# Shaping a nanobody against a DUF3221 protein from Longimicrobium

This site posed a problem of mixed chemistry. Exposed hydrophobic side chains lay beside an arginine and open stretches of backbone, so a binder had to cover greasy surface without leaving polar groups buried and unpaired. The target was a DUF3221 domain-containing protein from Longimicrobium sp., possibly a single domain of it, and the binder was a nanobody.

Target sequence: MNRMWILLAAALAAGCGMPSAATLPDEAPSIEGTIQQSSAILAGRRILVEATTPVAGREPAAYITVLPGADVLAGSGETVVRASADELVAGARVRVWFTGPVAESLPVQATAGPVLILR

Starting nanobody: QVQLVESGGGLVQAGGSLRLSCAASGLTADFVIEGWFRQAPGKEREFVAAISGDGVASYADSVKGRFTISRDNSKNTQYLQMNSLKPEDTAVYYCAADEVDPGSNEDDKFYWGQGTQVTVSS

Computed backbone of the complex, before any changes:
């Protein structure tokens, strides 16, 4: 019946003070672990992440470039919020999903898609 | 030697538009991030927008939806299109560049332009 009213209500709710949240991928993160090194790039970070529980055939560590366009999120459960790349500091626990190919080195080199800071 | 030269600043009424340009020379890295920062009187320099060499753009929340960053690779020039300008956008705008090495464990040193004044009157 009032499809225009339903769309308007949905649009208003979507725009009501919350940014359009990036959703985390359904698949397992490419690496989950602790940031060991962190250094600044323009508006972002380069980080070295060491896996918390290395699994054979998975990356035990990665050098990760977090570009200005990457979704940096923070959370401890079902709810995530946007966070700053400035929070990507040594000692922080993170889940990172890589985007694009992984350069085979020791550690590997990758570019971040979403990054979740575990709070 | 890297040089960044801004242009396009000026005086504009609230609701108006300006386009800033930043011409770069001397950048040699395979991966570069370019962007804009601004400093209003009495405030610290703050991030406005950035674009990577592969065209990914990022914006501060305060300008998202109003400003658009773009790059013309053939001219080594980046642009900041500023629409729906507000008095709060009044600042010196600095272009910046970062030649990124993914494996480095040291903070990058950024290249900066001299700045261009943007003044938005009410």
């Amino acid at each position: 019946m009032n499809r225009m009213w339903i769309l308007l209500a949905a649009a208003l709710a979507a725009g009501c003070g919350m940014p359009s949240a990036a959703t985390l991928p359904d698949e397992a993160p490419s690496i989950e672990g602790t940031i060991q090194q962190s250094s600044a790039i323009l508006a972002g970070r380069r980080i070295l992440v060491e896996a918390t529980t290395p699994v054979a055939g998975r990356e035990p560590a990665a050098y990760i470039t977090v570009l200005p366009g990457a979704d940096v999120l923070a959370g401890s459960g079902e709810t995530v919020v946007r966070a700053s790349a400035d929070e990507l500091v040594a000692g922080a626990r993170v889940r990172v999903w890589f985007t694009g190919p992984v350069a085979e080195s020791l550690p590997v080199q990758a570019t971040a898609g979403p990054v979740l800071i575990l709070r | 030697q890297v040089q960044l030269v801004e242009s396009g600043g000026g005086l504009v009424q609230a609701g108006g538009s300006l386009r800033l340009s930043c011409a770069a020379s001397g950048l040699t890295a395979d991966f570069v991030i370019e962007g804009w920062f601004r400093q209003a009187p009495g405030k610290e320099r703050e991030f406005v927008a950035a674009i990577s060499g592969d065209g990914v753009a990022s914006y501060a929340d305060s300008v998202k939806g109003r400003f658009t960053i773009s790059r013309d690779n053939s001219k080594n020039t980046q642009y900041l299109q500023m629409n729906s300008l507000k008095p709060e956008d009044t600042a010196v705008y600095y272009c910046a560049a970062d030649e990124v090495d993914p494996g480095s464990n040291e903070d990058d040193k950024f290249y900066w332009g001299q700045g261009t004044q943007v003044t938005v009157s009410s």

All structures and outcomes here were computed predictions, untested by experiment. Residues are numbered sequentially along each chain, not by an antibody scheme, and every change was made in the binder.

At the start, binder Ile33, Phe37, Ala96, Asp98 and Phe110 gathered around target Leu42. CDR3 also engaged target Arg46, through backbone hydrogen bonds and a salt bridge from Asp108.

## Step 1: isoleucine in place of Val32, valine in place of Glu106

This variant was predicted to bind far worse than the start. Val32 in CDR1 had made no steady contact, while Glu106 in CDR3 had hydrogen-bonded to target Arg46 through its backbone. The variant had no reliable pose, so neither change could be singled out.

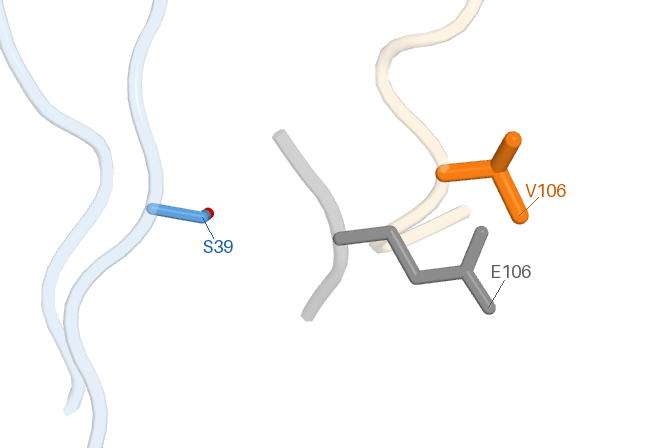
Valine in place of Glu106, overlaid on the earlier pose near target Ser39, with the old side chain gray, the new one orange and target residues blue. The close-ups each come from a single predicted structure, whose polar contacts are dashed; the text counts only contacts that most of the models share.

## Step 2: lysine in place of Phe110

The model suggested that this CDR3 lysine left affinity lower than before. Like the phenylalanine, it lay against target Ile41 and Leu42, and it added a hydrogen bond to the backbone of target Ala40. However, binder Asp107 lost its own bond to that backbone, and Glu106 lost its bond to target Arg46. In this setting, the exchange apparently cost more than it returned.

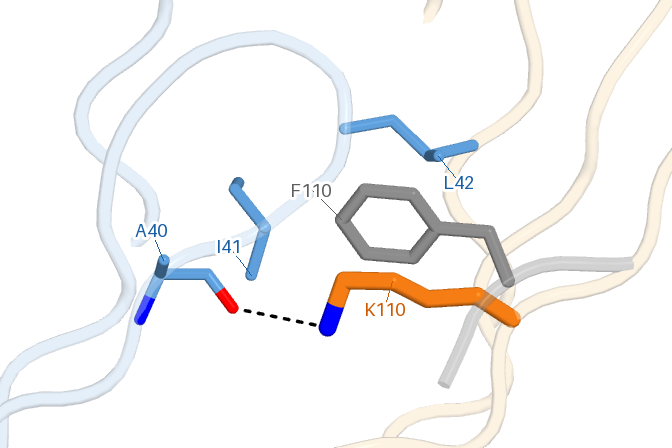
Lysine in place of Phe110, with target Ala40, Ile41 and Leu42.

## Step 3: serine in place of Gly103

Serine here brought a predicted affinity gain. The CDR3 glycine had only grazed target Tyr63, whereas serine rested against it. The small side chain probably added useful surface and may have steadied the loop. This became the best design so far.

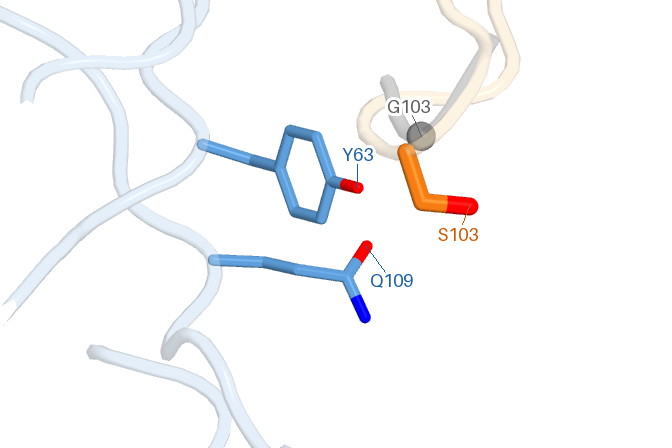
Serine in place of Gly103, with target Tyr63 and Gln109.

## Step 4: asparagine in place of Asp54

With asparagine in place, predicted binding fell sharply. The CDR2 aspartate had just brushed target Leu67. Asparagine hydrogen-bonded to target Thr111 and the backbone of target Pro101, but the nanobody shifted, and binder Phe31 and Ile33 left target Leu67. The new hydrogen bonds did not add up to a better predicted interface.

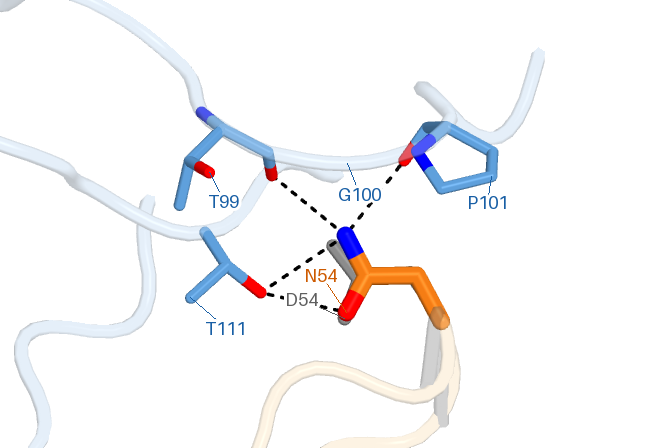
Asparagine in place of Asp54, with target Thr99, Gly100, Pro101 and Thr111.

## Step 5: phenylalanine in place of Ile33

Between this variant and the best design so far, the predicted advantage lay heavily with the latter. Ile33 in CDR1 had nestled among target Ile41, Leu42, Leu67 and Pro68, and with phenylalanine no dependable pose emerged. The rigid ring was probably too large or wrongly shaped for that space.

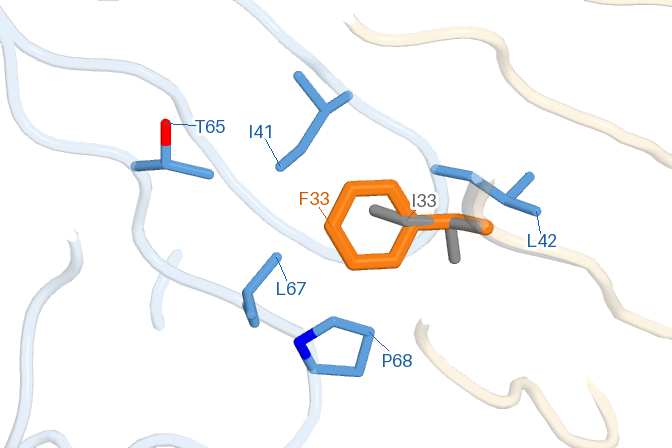
Phenylalanine in place of Ile33, overlaid on the earlier pose with target Ile41, Leu42, Thr65, Leu67 and Pro68.

## Step 6: asparagine in place of Asp54, valine in place of Glu106

The double variant was predicted to bind far worse. Asn54 again reached target Pro101 and Thr111 in a shifted pose, while Val106 gave up the backbone bond to target Arg46 and made no lasting contact. Asparagine alone had already done badly, so this said little about valine.

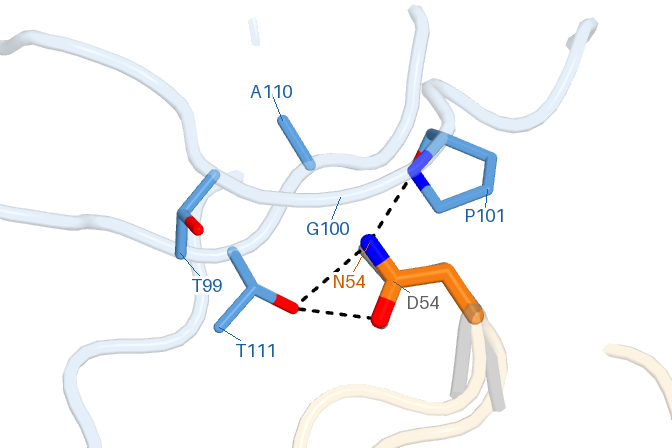
Asparagine in place of Asp54, with target Thr99, Gly100, Pro101, Ala110 and Thr111.

## Step 7: glutamate in place of Asp101

The model put affinity much lower with glutamate at this CDR3 position. Both the charge and the backbone bond to target Arg46 were kept, yet the pose moved, and binder Ile33 and Ser58 stopped packing against target Pro68. The shorter aspartate may have supported the loop's shape, though the contacts did not show how.

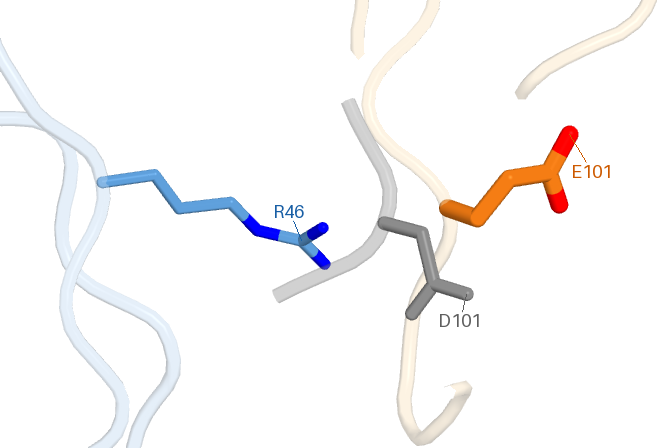
Glutamate in place of Asp101, with target Arg46.

## Step 8: glycine in place of Ile33, glutamate in place of Ser103, arginine in place of Glu106 and Asp107

Together these gave a large predicted affinity loss, and no trustworthy pose. Glycine removed the side chain that had touched the target's hydrophobic patch, glutamate put a charge where serine had met target Tyr63, and the arginines reversed charges near target Arg46. Any of these could have contributed.

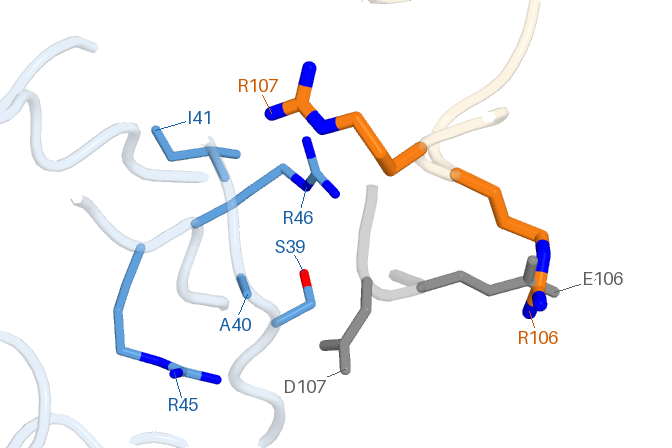
Arginine in place of Glu106 and Asp107, overlaid on the earlier pose with target Ser39, Ala40, Ile41, Arg45 and Arg46.

## Step 9: glutamine in place of Ala96

With glutamine at the base of CDR3, predicted binding dropped steeply. Alanine's methyl group had sat against target Leu42, and the variant found no convincing pose. A longer, polar side chain likely crowded that leucine.

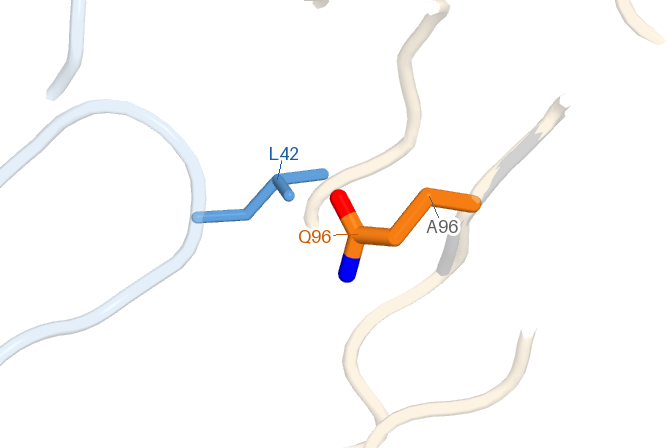
Glutamine in place of Ala96, overlaid on the earlier pose with target Leu42.

## Step 10: glycine in place of Val56, leucine in place of Val100, serine in place of Pro102, lysine in place of Phe110

The predicted comparison strongly favored the best design so far. Leu100 made fuller contact with target Ile41 and Arg46 than valine had, Lys110 stayed on target Ile41 and Leu42, and Gly56 touched the target only lightly. Ser102 lost proline's contact with target Gln109, and the pose shifted. Removing proline and adding glycine may have loosened the loops, but neither was isolated.

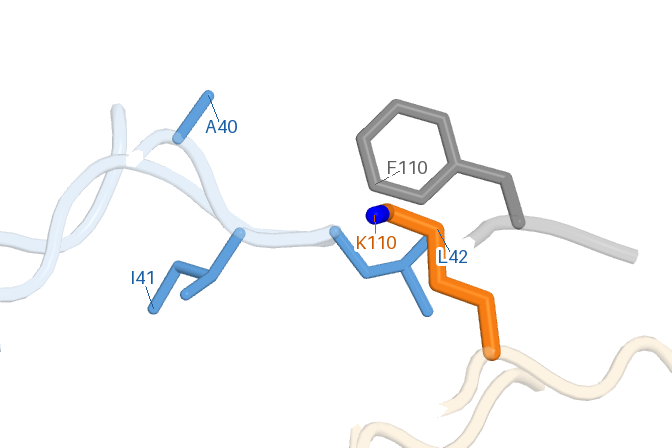
Lysine in place of Phe110, with target Ala40, Ile41 and Leu42.

## Step 11: asparagine in place of Pro102

The asparagine variant was predicted to bind worse. Where proline had leaned on target Gln109, asparagine hydrogen-bonded to target Arg46, Tyr63 and Gln109, again in a shifted pose. Proline's restraint on CDR3 may have been worth more than those bonds, which would also fit the previous step.

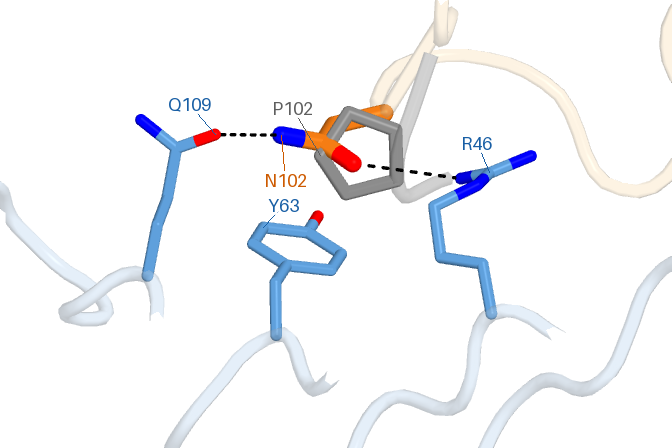
Asparagine in place of Pro102, with target Arg46, Tyr63 and Gln109.

## Step 12: isoleucine in place of Val32, threonine in place of Ser52, leucine in place of Val100, valine in place of Glu106

The model suggested that these changes left affinity higher than before, and all were carried forward. Thr52 in CDR2 and Leu100 turned glancing contacts into packing on target Leu67 and Arg46, respectively. Ile32 and Val106 made no steady contact. The nanobody shifted, moving its Ile33 off target Ile41 and Leu42 and onto Thr65, and its Phe31 onto target Ala103 and Gln109.

The added hydrocarbon plausibly improved the fit, though no single change could take the credit. The pair from step 1 was evidently tolerable in this company, and a shifted pose was not harmful in itself.

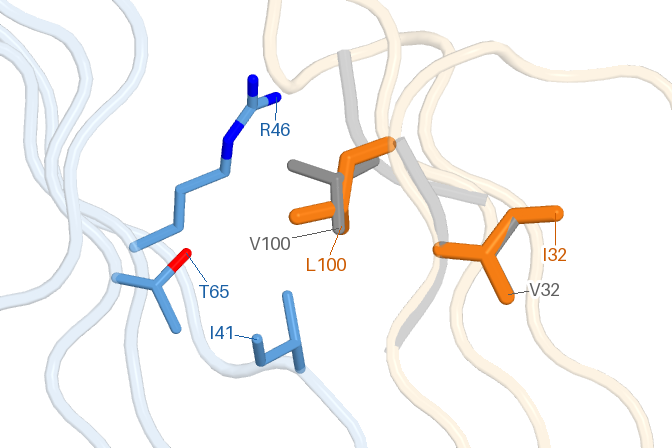
Leucine in place of Val100 and isoleucine in place of Val32, with target Ile41, Arg46 and Thr65.

## Step 13: threonine in place of Val56, asparagine in place of Ser58 and Ser103, tyrosine in place of Phe110

This set produced a large predicted loss, with no credible pose. Binder Val56 had packed against target Thr111, while Ser58 had touched target Leu67 and bonded to the Gly69 backbone. Binder Ser103 had grazed target Tyr63, and Phe110 had covered target Ile41 and Leu42. Extra polarity or bulk may have upset these contacts, but the changes could not be separated.

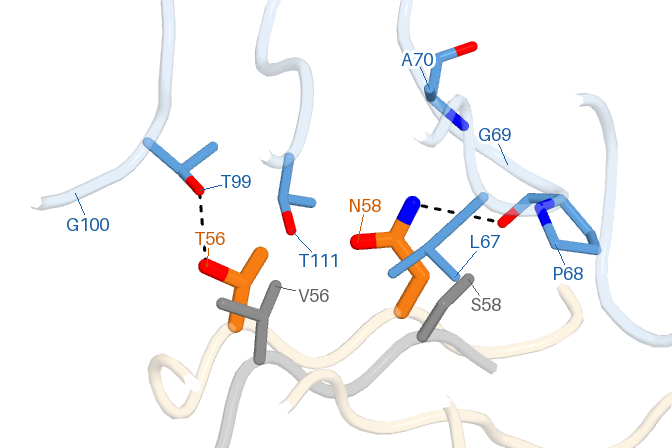
Threonine in place of Val56 and asparagine in place of Ser58, with target Leu67, Pro68, Gly69, Ala70, Thr99, Gly100 and Thr111.

## Step 14: tryptophan in place of Ala97, isoleucine in place of Asp98

With both in place, predicted binding fell a long way, and the pose became uncertain. In CDR3, Ala97 had only skimmed target Leu42, while Asp98 had hydrogen-bonded to the backbone of target Leu42 and Ala43. Isoleucine's side chain could not make those bonds, and tryptophan added considerable bulk. Either might explain the result.

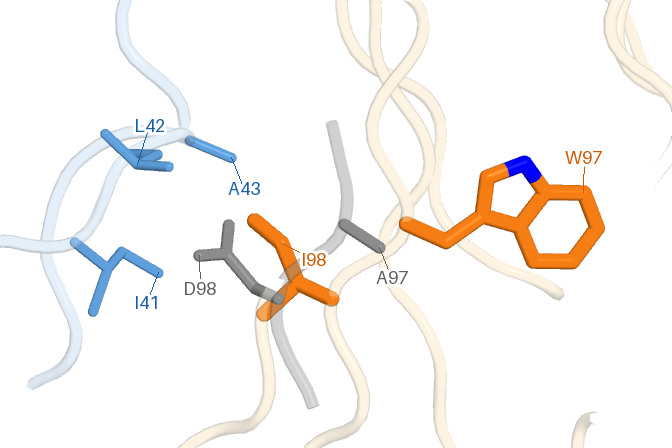
Isoleucine in place of Asp98 and tryptophan in place of Ala97, with target Ile41, Leu42 and Ala43.

## Step 15: threonine in place of Ala57, lysine in place of Phe110

Against the best design so far, the predicted advantage went to this variant, and both changes were kept. Thr57 in CDR2 brushed target Leu67, where alanine had made no steady contact. Lys110 maintained the packing on target Ile41 and Leu42, presumably through its hydrocarbon stem, and binder Asn105 gained contact with target Tyr63. These modest differences did not fully explain the gain. Since lysine had lost in step 2, the threonine or the intervening changes probably mattered.

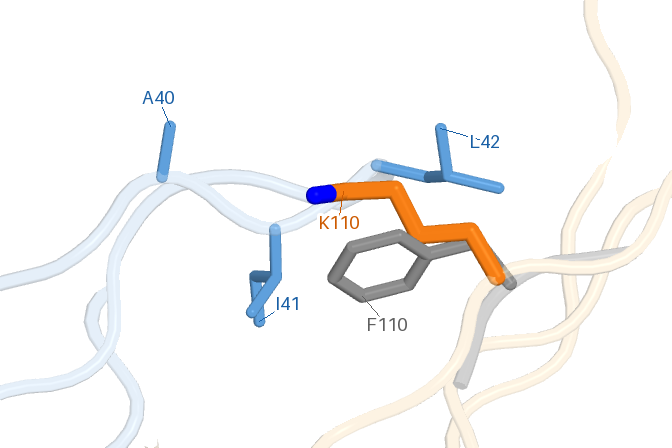
Lysine in place of Phe110, with target Ala40, Ile41 and Leu42.

## The resulting design

The step 15 variant was the overall best, with a confidently modelled interface and far better predicted binding than the start. It carried Ile32, Thr52, Thr57, Leu100, Ser103, Val106 and Lys110.

Final sequence: QVQLVESGGGLVQAGGSLRLSCAASGLTADFIIEGWFRQAPGKEREFVAAITGDGVTSYADSVKGRFTISRDNSKNTQYLQMNSLKPEDTAVYYCAADELDPSSNVDDKKYWGQGTQVTVSS

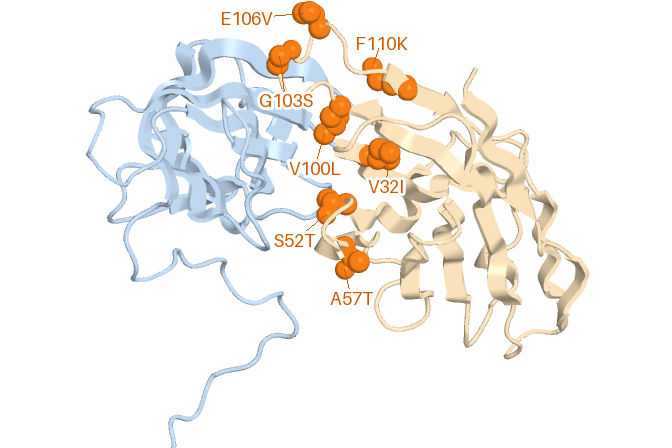
The final complex, with the target pale blue, the binder pale orange and side chains that differ from the start as orange spheres.

## What this target wants from a binder

The predictions favored close hydrophobic cover for target Ile41 and Leu42, supplied between them by binder Phe37, Trp112 and, depending on context, phenylalanine or lysine at 110. Binder Asp98 paired with the backbone there, and position 96 did better as alanine than glutamine. Around target Leu67 and Pro68, the favored design used compact Ile33, Thr52, Val56 and Ser58, along with framework Phe47.

Target Arg46 was met by packing from binder Leu100, the backbone of Asp101 and a salt bridge from Asp108. Elsewhere in the binder, the predictions preferred aspartate at 54 and 101, proline at 102 and serine over glycine at 103.

They argued against extra bulk at 33 or 96, and against judging a change by its new hydrogen bonds alone. They also cautioned against discarding a change after one loss, since several were part of a better predicted design once their surroundings differed.